Editing a nanobody against ClpS

The target is the ATP-dependent Clp protease adaptor protein ClpS, from Bacteroidota: MNTPHIHIYAAVKPEEEHDVDVLTDVQQPWSLIVWNDEVNTFDWVIETLVDVCGHSEEQAEQCALMIHFKGKYAVKNGDYDTLKPMCDAITERGIGATVETVADK

The starting nanobody, numbered sequentially rather than by an antibody scheme: QVQLQESGGGLVQPGGSLRLSCAASGFTLSDDIMNWVRQAPGEGREWVSSITGKKGHIYYADSVKGRFTIARDNVKNTLYLLMDSLKSDDTAVYYCARTDPSGRMNDDGSTSWGQGTQVTVSS

Here is the predicted structure of the unmutated complex.
């Protein structure tokens, strides 16, 4: 197969043996995605983003508007280990959220 | 009864300007989130701008920043969209929308819509 050598690079098979620099510094960025739903209010979503993500009221308002009009929105980017606890806290509050890669950026 | 009536649309040349108005009744405009949303033929709705709460925080879509200005007149209970440097891509029906921030995040009565006003930008 004449792929652009992705097989050789990615399939060197050291993914479980990644260098610390690769795992720490060049991990694909992650996004915390919050999803629109029929249950939660704007005020509750705004309060949650302020409390959980540390957003200002203005940032949280903008995020809530985007979630409403677009159906979902990436409210924060960062490391998986940073975003996953936030995602869990959001979902514990009854709001749909996922942590997703942004590899295709 | 919440009512929203848009006006001010029309035909304009590229680079031109328009001012849209949205006369609101049945609620206090500054208590809610007020939005402009547009829809081009055959496309989904595109959020344009919002002004929120009594503090009047203002947000714009990237596609209109620097060209459009949202404003409100709380005495007349009227929302405005001042559109400058219009392009053919701005051709759409423009809707005024009121969103109750204590309401649910979907369209199930948390957002009320006007009838829309047509903006056409062509040479």
């Amino acid at each position: 197969m004449n792929t652009p050598h992705i097989h050789i690079y990615a399939a060197v098979k050291p993914e479980e043996e990644h260098d610390v620099d690769v795992l720490t510094d060049v991990q694909q960025p992650w996004s915390l995605i919050v999803w629109n739903d029929e249950v939660n209010t704007f005020d509750w979503v705004i309060e949650t983003l302020v409390d959980v993500c540390g957003h200002s009221e203005e940032q949280a308002e903008q995020c809530a508007l985007m979630i409403h009009f677009k159906g979902k929105y990436a409210v924060k980017n960062g490391d998986y280990d940073t975003l996953k606890p936030m995602c869990d806290a959001i979902t514990e509050r009854g709001i749909g959220a996922t942590v997703e890669t942004v590899a295709d950026k | 009864q919440v009512q929203l009536q848009e006006s001010g649309g029309g035909l304009v040349q590229p680079g031109g300007s328009l001012r849209l108005s949205c006369a609101a009744s049945g609620f206090t405009l500054s208590d809610d989130i007020m939005n402009w949303v547009r829809q081009a033929p055959g496309e989904g709705r595109e959020w344009v701008s919002s002004i929120t709460g009594k503090k009047g925080h203002i947000y714009y879509a990237d596609s209109v920043k620097g060209r459009f200005t949202i404003a409100r007149d709380n005495v007349k209970n009227t929302l405005y969209l001042l559109m400058d440097s219009l392009k053919s891509d701005d051709t759409a029906v423009y809707y005024c929308a009121r969103t109750d921030p204590s309401g649910r995040m979907n369209d199930d009565g948390s957002t009320s819509w006007g009838q829309g006003t047509q903006v056409t930008v062509s040479s």

All structures and binding effects here are predicted by computer, not measured in a laboratory.

The first round changes the binder's glycine 103 to alanine in CDR3, where the glycine hydrogen-bonds backbone to backbone with target Phe42. Is the variant predicted to bind more tightly or more loosely?

Result: Neither; it is predicted to bind about as well, so the starting design remains the current lead. Ala103 only grazes target Thr41 and Phe42, and losing the bond has no evident cost.

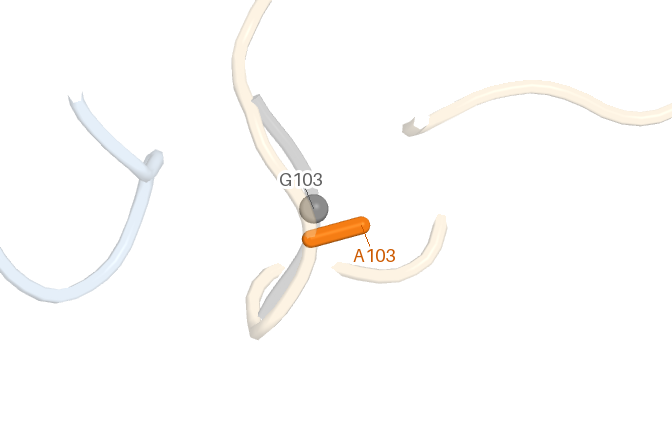
Glycine 103 to alanine, with the old side chain gray and the new orange; target residues, blue in close-ups, are too distant to appear here. Each close-up shows one of several predicted models, with close polar atoms joined by dashes; the discussion ignores those that don't recur across predictions.

Next comes aspartate 100 to isoleucine, at a CDR3 position that just brushes target Phe42. Does this improve or spoil modelled binding?

Result: It seems to do neither in the model, and is dropped. Ile100 is equally peripheral, while binder Tyr59 loses its hydrogen bond to the backbone of target Glu58.

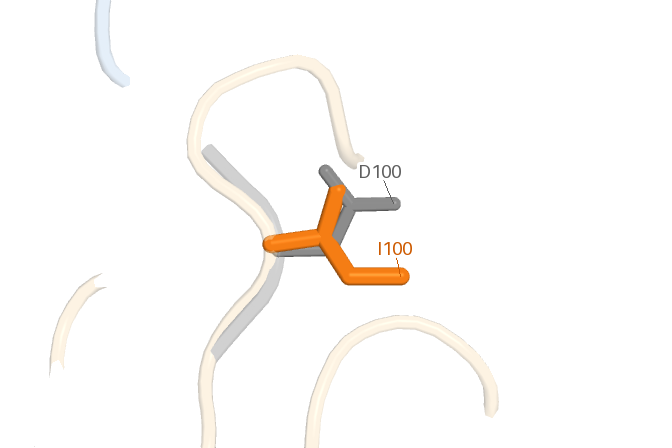
Aspartate 100 to isoleucine, with the old binder laid onto the new pose.

Now take arginine 104 to tyrosine with methionine 105 to histidine, both in CDR3. Arg104 lies against target Glu38 and Val39, bonding to the latter's backbone. Met105 nestles among target Thr41, Phe42, Val45, Ala64, Ile67 and His68, its backbone bonding to Asn36, Asn40 and His68. The pair would impair predicted recognition: true?

Result: Not true; predicted recognition stays steady, and neither edit is kept. Tyr104 rests on target Val39 and Thr41, but His105 makes only glancing contacts. Binder Ile33 also leaves target Leu65, and binder Thr52 loses its bond to target Glu61. The contacts do not explain this tolerance.

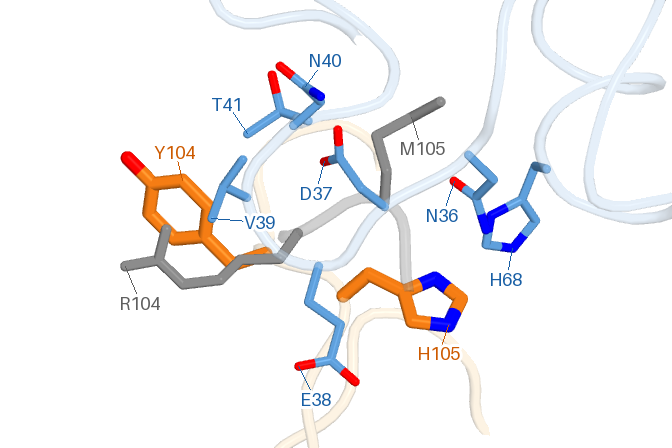
Arginine 104 to tyrosine and methionine 105 to histidine near target Asn36 through Thr41 and His68, with the old binder overlaid.

Consider histidine 57 to asparagine in CDR2 with threonine 99 to arginine in CDR3. His57 hydrogen-bonds to target Glu58 and Glu61, and Thr99 touches target Phe42. Would this variant be expected to bind less well than the current lead?

Result: Yes, it is expected to bind less well, and both edits are discarded. No reliable pose emerges. A long, charged arginine may suit the aromatic surface poorly, but either edit could be responsible.

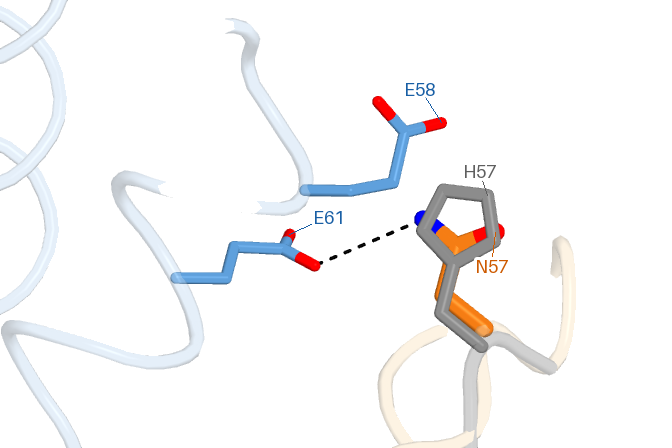
Histidine 57 to asparagine, with target Glu58 and Glu61.

This round pairs arginine 104 to serine with aspartate 108 to asparagine in CDR3. Arg104 contacts target Glu38 and Val39, while Asp108 has no stable partner. Is predicted binding tighter or looser?

Result: Neither; predicted binding is much the same, and the pair is left behind. Ser104 touches target Glu38 and bonds to its backbone, while binder Lys55 gains a salt bridge to target Glu57. The arginine appears dispensable.

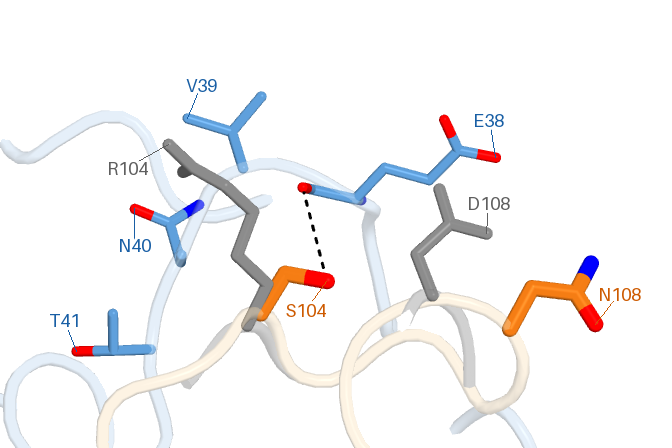
Arginine 104 to serine and aspartate 108 to asparagine, with target Glu38 through Thr41.

In CDR3, aspartate 107 to glycine removes a side chain from a position that skims target His68. Does that help or harm computed binding?

Result: It appears to do neither to computed binding, and the current lead stands. Gly107 has no lasting target contact, suggesting that the light touch contributes little.

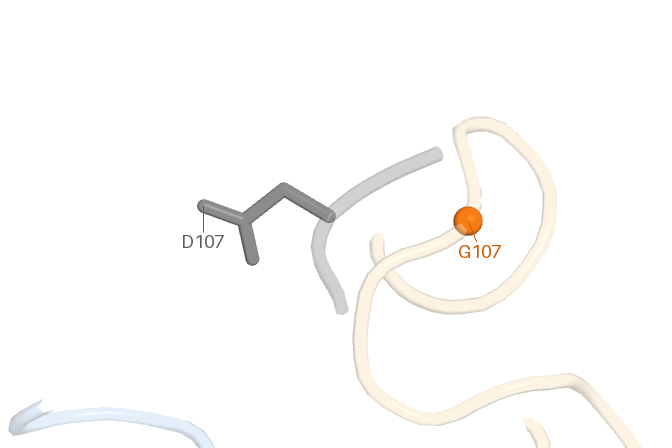
Aspartate 107 to glycine, with the old binder superimposed on the new pose.

Take threonine 99 to isoleucine, at the CDR3 position resting against target Phe42. Is it true that modelled recognition would suffer?

Result: Not true; modelled recognition improves, and this becomes the current lead. Ile99 reaches both Phe42 and Phe69 of the target. Isoleucine keeps threonine's branched shape but lacks its hydroxyl, which probably suits these nonpolar rings. Elsewhere, binder Thr52 settles against target Glu61, and binder Lys55 forms a salt bridge with target Glu57.

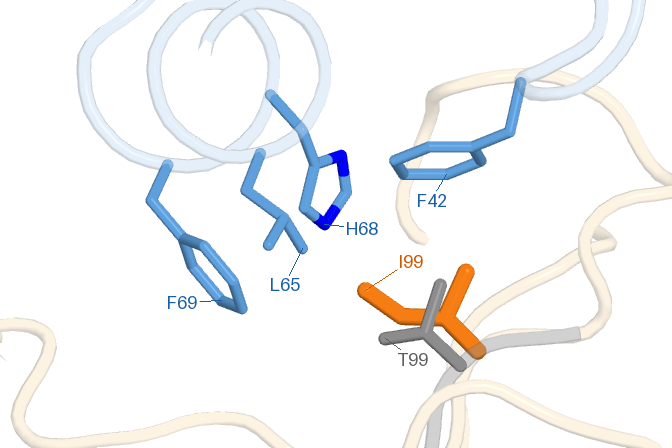
Threonine 99 to isoleucine, with target Phe42, Leu65, His68 and Phe69.

The next edit is asparagine 106 to aspartate, where CDR3 leans on target Glu38. Would the variant be predicted to bind less well?

Result: No, it is predicted to bind about as well, and is not adopted. Asp106 stays against target Glu38 despite their shared negative charge, and binder Met105 loses its backbone bond to target His68. Water may soften the repulsion.

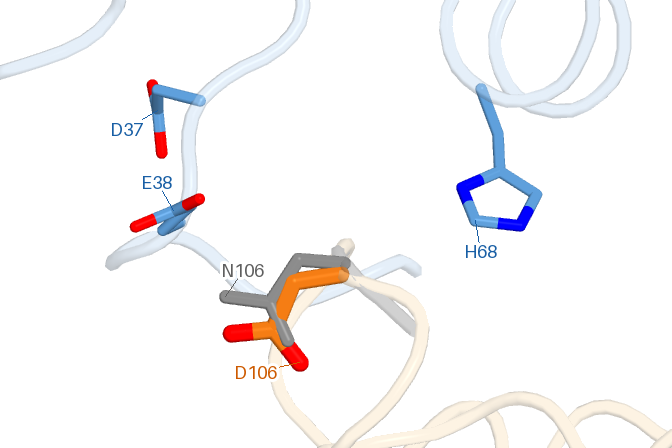
Asparagine 106 to aspartate, with target Asp37, Glu38 and His68.

Now comes proline 101 to asparagine in CDR3. The proline's backbone hydrogen-bonds to the backbones of target Phe42 and Asp43. Should we expect a tighter or a looser hold?

Result: A looser hold is predicted, so proline stays. Asn101 bonds to target Asp43, but both backbone-to-backbone links disappear. The loop may no longer present its backbone as favorably.

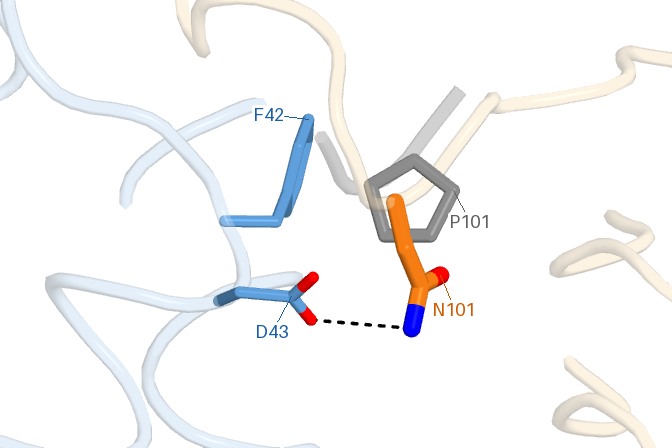
Proline 101 to asparagine, with target Phe42 and Asp43.

In CDR2, serine 50 to isoleucine enlarges a residue touching target Leu65. Does this tend to improve or spoil predicted binding?

Result: It tends to spoil predicted binding, and is rejected. Ile50 reaches target Leu65 and Phe69, but binder Asn35, Val37 and Ile99 all lose contact with Phe69. The added bulk seems to gain that ring at its neighbors' expense.

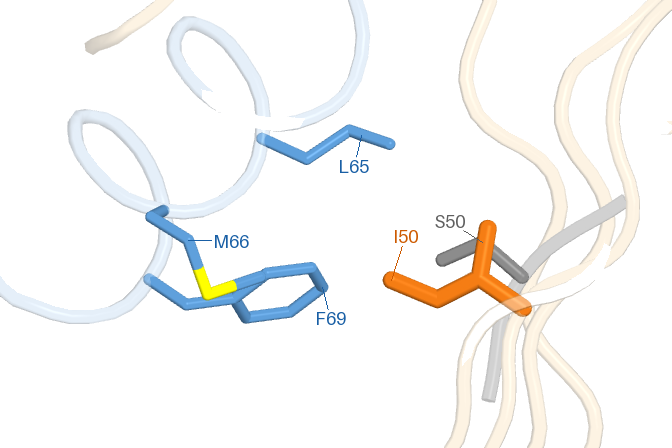
Serine 50 to isoleucine, with target Leu65, Met66 and Phe69.

Back in CDR3, isoleucine 99 to tryptophan puts an aromatic side chain where isoleucine meets target Phe42 and Phe69. Computed recognition would be impaired: true or false?

Result: True, computed recognition is impaired, and Ile99 remains. Trp99 touches both rings and adds target Leu65 and His68. A broad, rigid side chain may fit poorly even while touching more of the target.

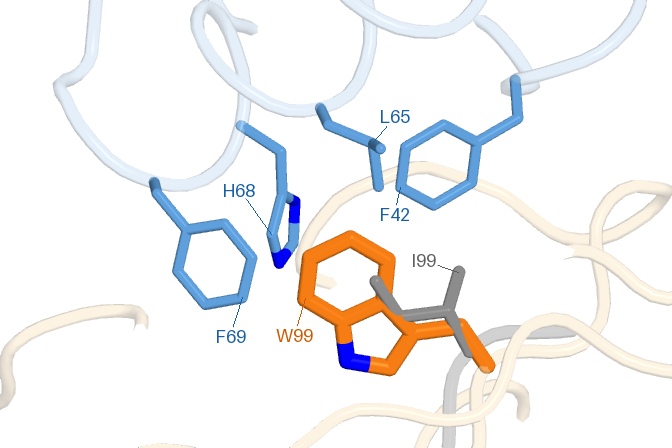
Isoleucine 99 to tryptophan, with target Phe42, Leu65, His68 and Phe69.

This round combines proline 101 to tyrosine with asparagine 106 to lysine in CDR3. Pro101 makes backbone bonds to target Phe42 and Asp43, and Asn106 rests on target Glu38. Would modelled binding be weaker?

Result: No, modelled binding is stronger, and both edits enter the current lead. Unlike asparagine, Tyr101 preserves the backbone bonds; it also lies against target Ile46 and Glu61 and hydrogen-bonds to the latter. Lys106 runs along target Asn36, Asp37 and Glu38, bonding backbone to backbone with Asp37. Binder Gly103 regains its original bond to target Phe42, while binder His57 loses its bond to target Glu61. Tyrosine plausibly suits a partly nonpolar, partly charged patch, and lysine an acidic loop, but neither edit is tested alone.

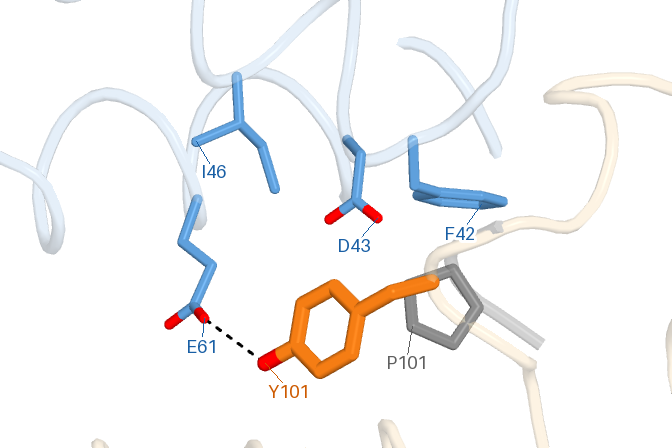
Proline 101 to tyrosine, with target Phe42, Asp43, Ile46 and Glu61.

In CDR2, threonine 52 to serine trims a methyl group from a residue that touches and hydrogen-bonds to target Glu61. Is the computed grip tighter or looser?

Result: The computed grip is tighter, and the edit is carried forward. Ser52 keeps the hydrogen bond without pressing against the glutamate. Perhaps the smaller residue eases crowding, since binder Tyr59 and Tyr101 also converge there.

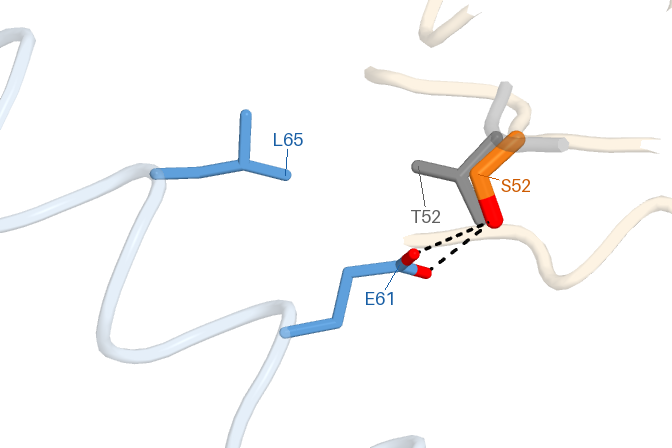
Threonine 52 to serine, with target Glu61 and Leu65.

Next, lysine 106 to aspartate reverses the charge where CDR3 follows target Asn36, Asp37 and Glu38. Does that improve or spoil predicted affinity?

Result: Seemingly neither; predicted affinity holds, and lysine stays. Asp106 retains the backbone bond to target Asp37 and sits against the like-charged Glu38. Positive charge therefore seems unnecessary here.

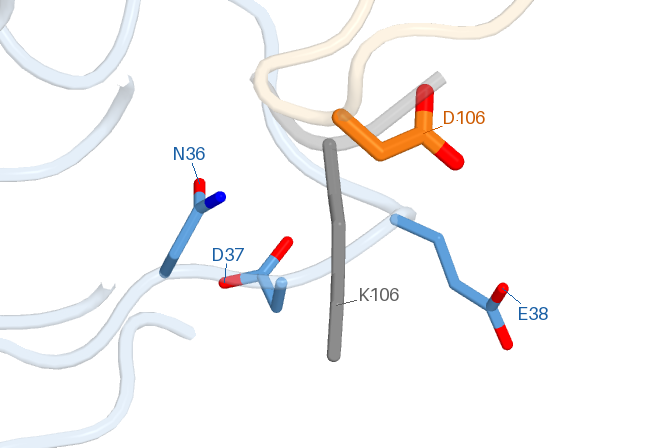
Lysine 106 to aspartate, with target Asn36, Asp37 and Glu38.

Glycine 103 to alanine returns, now in the altered CDR3, where the glycine's backbone bonds to target Phe42. Is it true that this would impair predicted recognition?

Result: Not true; predicted recognition stays steady, and glycine is retained. Ala103 keeps the bond this time, though binder Arg104 loses its bond to the backbone of target Val39. There appears to be room for a methyl group, but no reward.

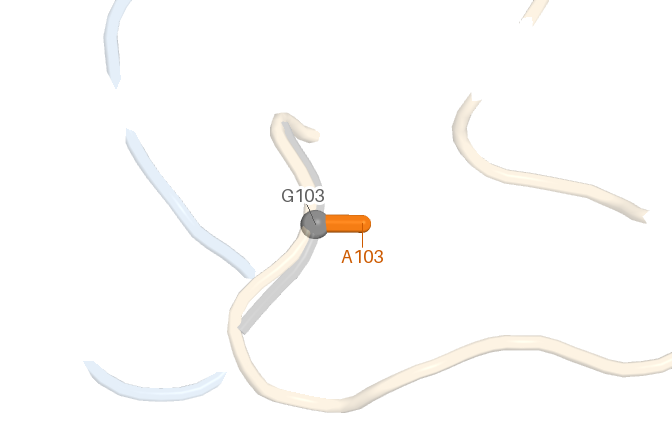
Glycine 103 to alanine, with no target residue near enough to draw.

Serine 110 to phenylalanine changes a CDR3 residue with no consistent target contact. Would the variant be expected to bind less well?

Result: Yes, weaker binding is expected, and the edit is set aside. Phe110 has no consistent partner either, so the contacts leave the decline unexplained.

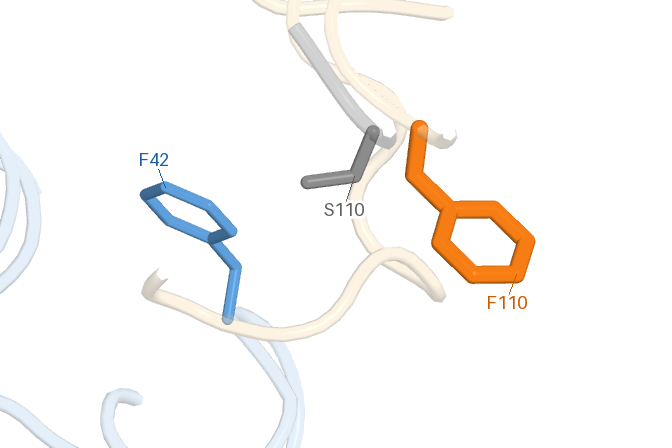
Serine 110 to phenylalanine, with target Phe42.

In CDR1, aspartate 32 to tyrosine changes another residue without a lasting target contact. Is modelled binding tighter or looser?

Result: Modelled binding is tighter, and Tyr32 joins the current lead. It makes no lasting contact with the target either. Removing a negative charge may help against this acidic site, but the contacts offer no direct explanation.

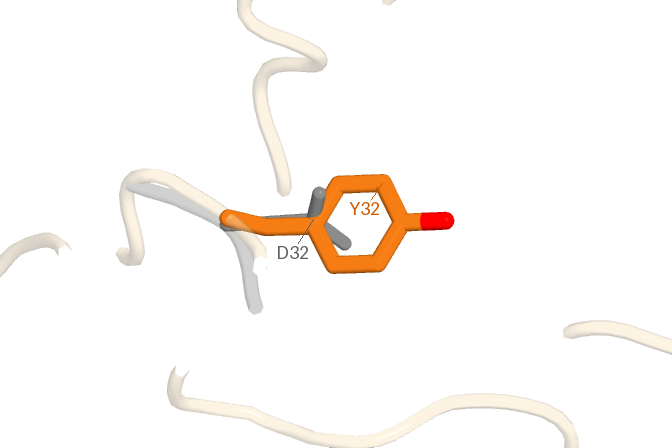
Aspartate 32 to tyrosine, with no target residue close enough to show.

Consider isoleucine 99 to phenylalanine, at the CDR3 position against target Phe42 and Phe69. Does it tend to improve or spoil computed binding?

Result: It spoils computed binding severely, so isoleucine stays. Phe99 contacts target Phe42, Leu65, His68 and Phe69, while binder Asn35 loses Phe69. Together with the tryptophan result, this suggests that a compact, branched side chain fits here better than a flat ring.

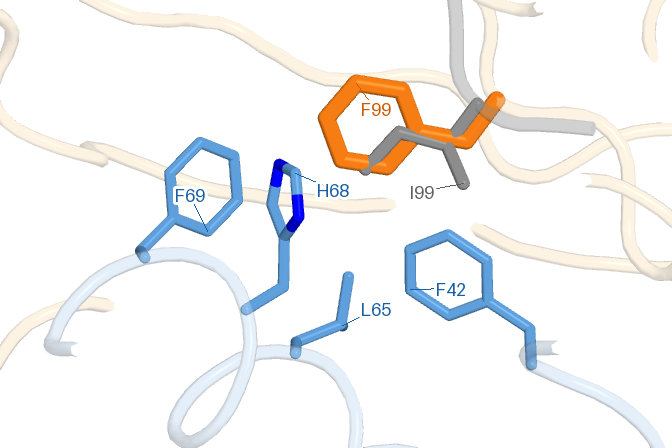
Isoleucine 99 to phenylalanine, with target Phe42, Leu65, His68 and Phe69.

Now take tyrosine 59 to leucine in CDR2. Tyr59 lies across target Glu58, Glu61, Gln62 and Leu65, hydrogen-bonding to Glu61 and the backbone of Glu58. Predicted recognition would suffer: true?

Result: True, predicted recognition suffers, and tyrosine is kept. Leu59 loses both bonds and the contact with target Leu65, while binder Asn35 parts from target Phe69. Tyrosine's reach and hydroxyl probably both matter on this helix.

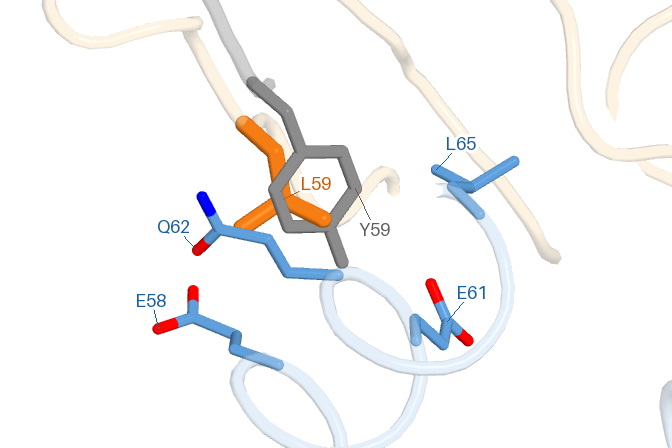
Tyrosine 59 to leucine, with target Glu58, Glu61, Gln62 and Leu65.

The best design overall carries aspartate 32 to tyrosine, threonine 52 to serine, threonine 99 to isoleucine, proline 101 to tyrosine and asparagine 106 to lysine. It is predicted to bind far better than the starting nanobody, with a confidently modelled interface.

Its sequence is: QVQLQESGGGLVQPGGSLRLSCAASGFTLSDYIMNWVRQAPGEGREWVSSISGKKGHIYYADSVKGRFTIARDNVKNTLYLLMDSLKSDDTAVYYCARIDYSGRMKDDGSTSWGQGTQVTVSS

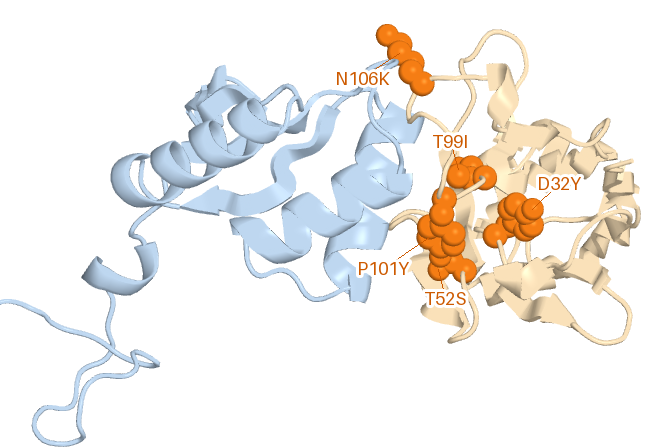
The whole final complex, with the target pale blue, the binder pale orange and side chains that differ from the start as orange spheres.

What, then, does ClpS want from a binder? At the target's nonpolar patch of Phe42, Leu65, Met66 and Phe69, the predictions favor a branched aliphatic Ile99 and a small Ser50, alongside binder Ile33, Asn35, Val37 and Trp47. Around target Glu61, they favor hydroxyl-bearing side chains: binder Ser52, Tyr59 and Tyr101, although Tyr101 arrives only as part of a pair.

The favored CDR3 bonds backbone to backbone with target Asp37, Asn40, Phe42 and Asp43. Binder positions 103 to 108 tolerate the substitutions tried, even at the well-surrounded Met105. Away from direct contact, the predictions prefer binder Tyr32 and Ser110, for unclear reasons.

They argue against aromatic rings at binder positions 99 and 110, isoleucine's bulk at 50, asparagine at 101 and leucine at 59. Above all, they favor side chains that fit alongside their neighbors and preserve the hydrogen bonds to target Phe42, Asp43 and Glu61 made by binder positions 59 and 101.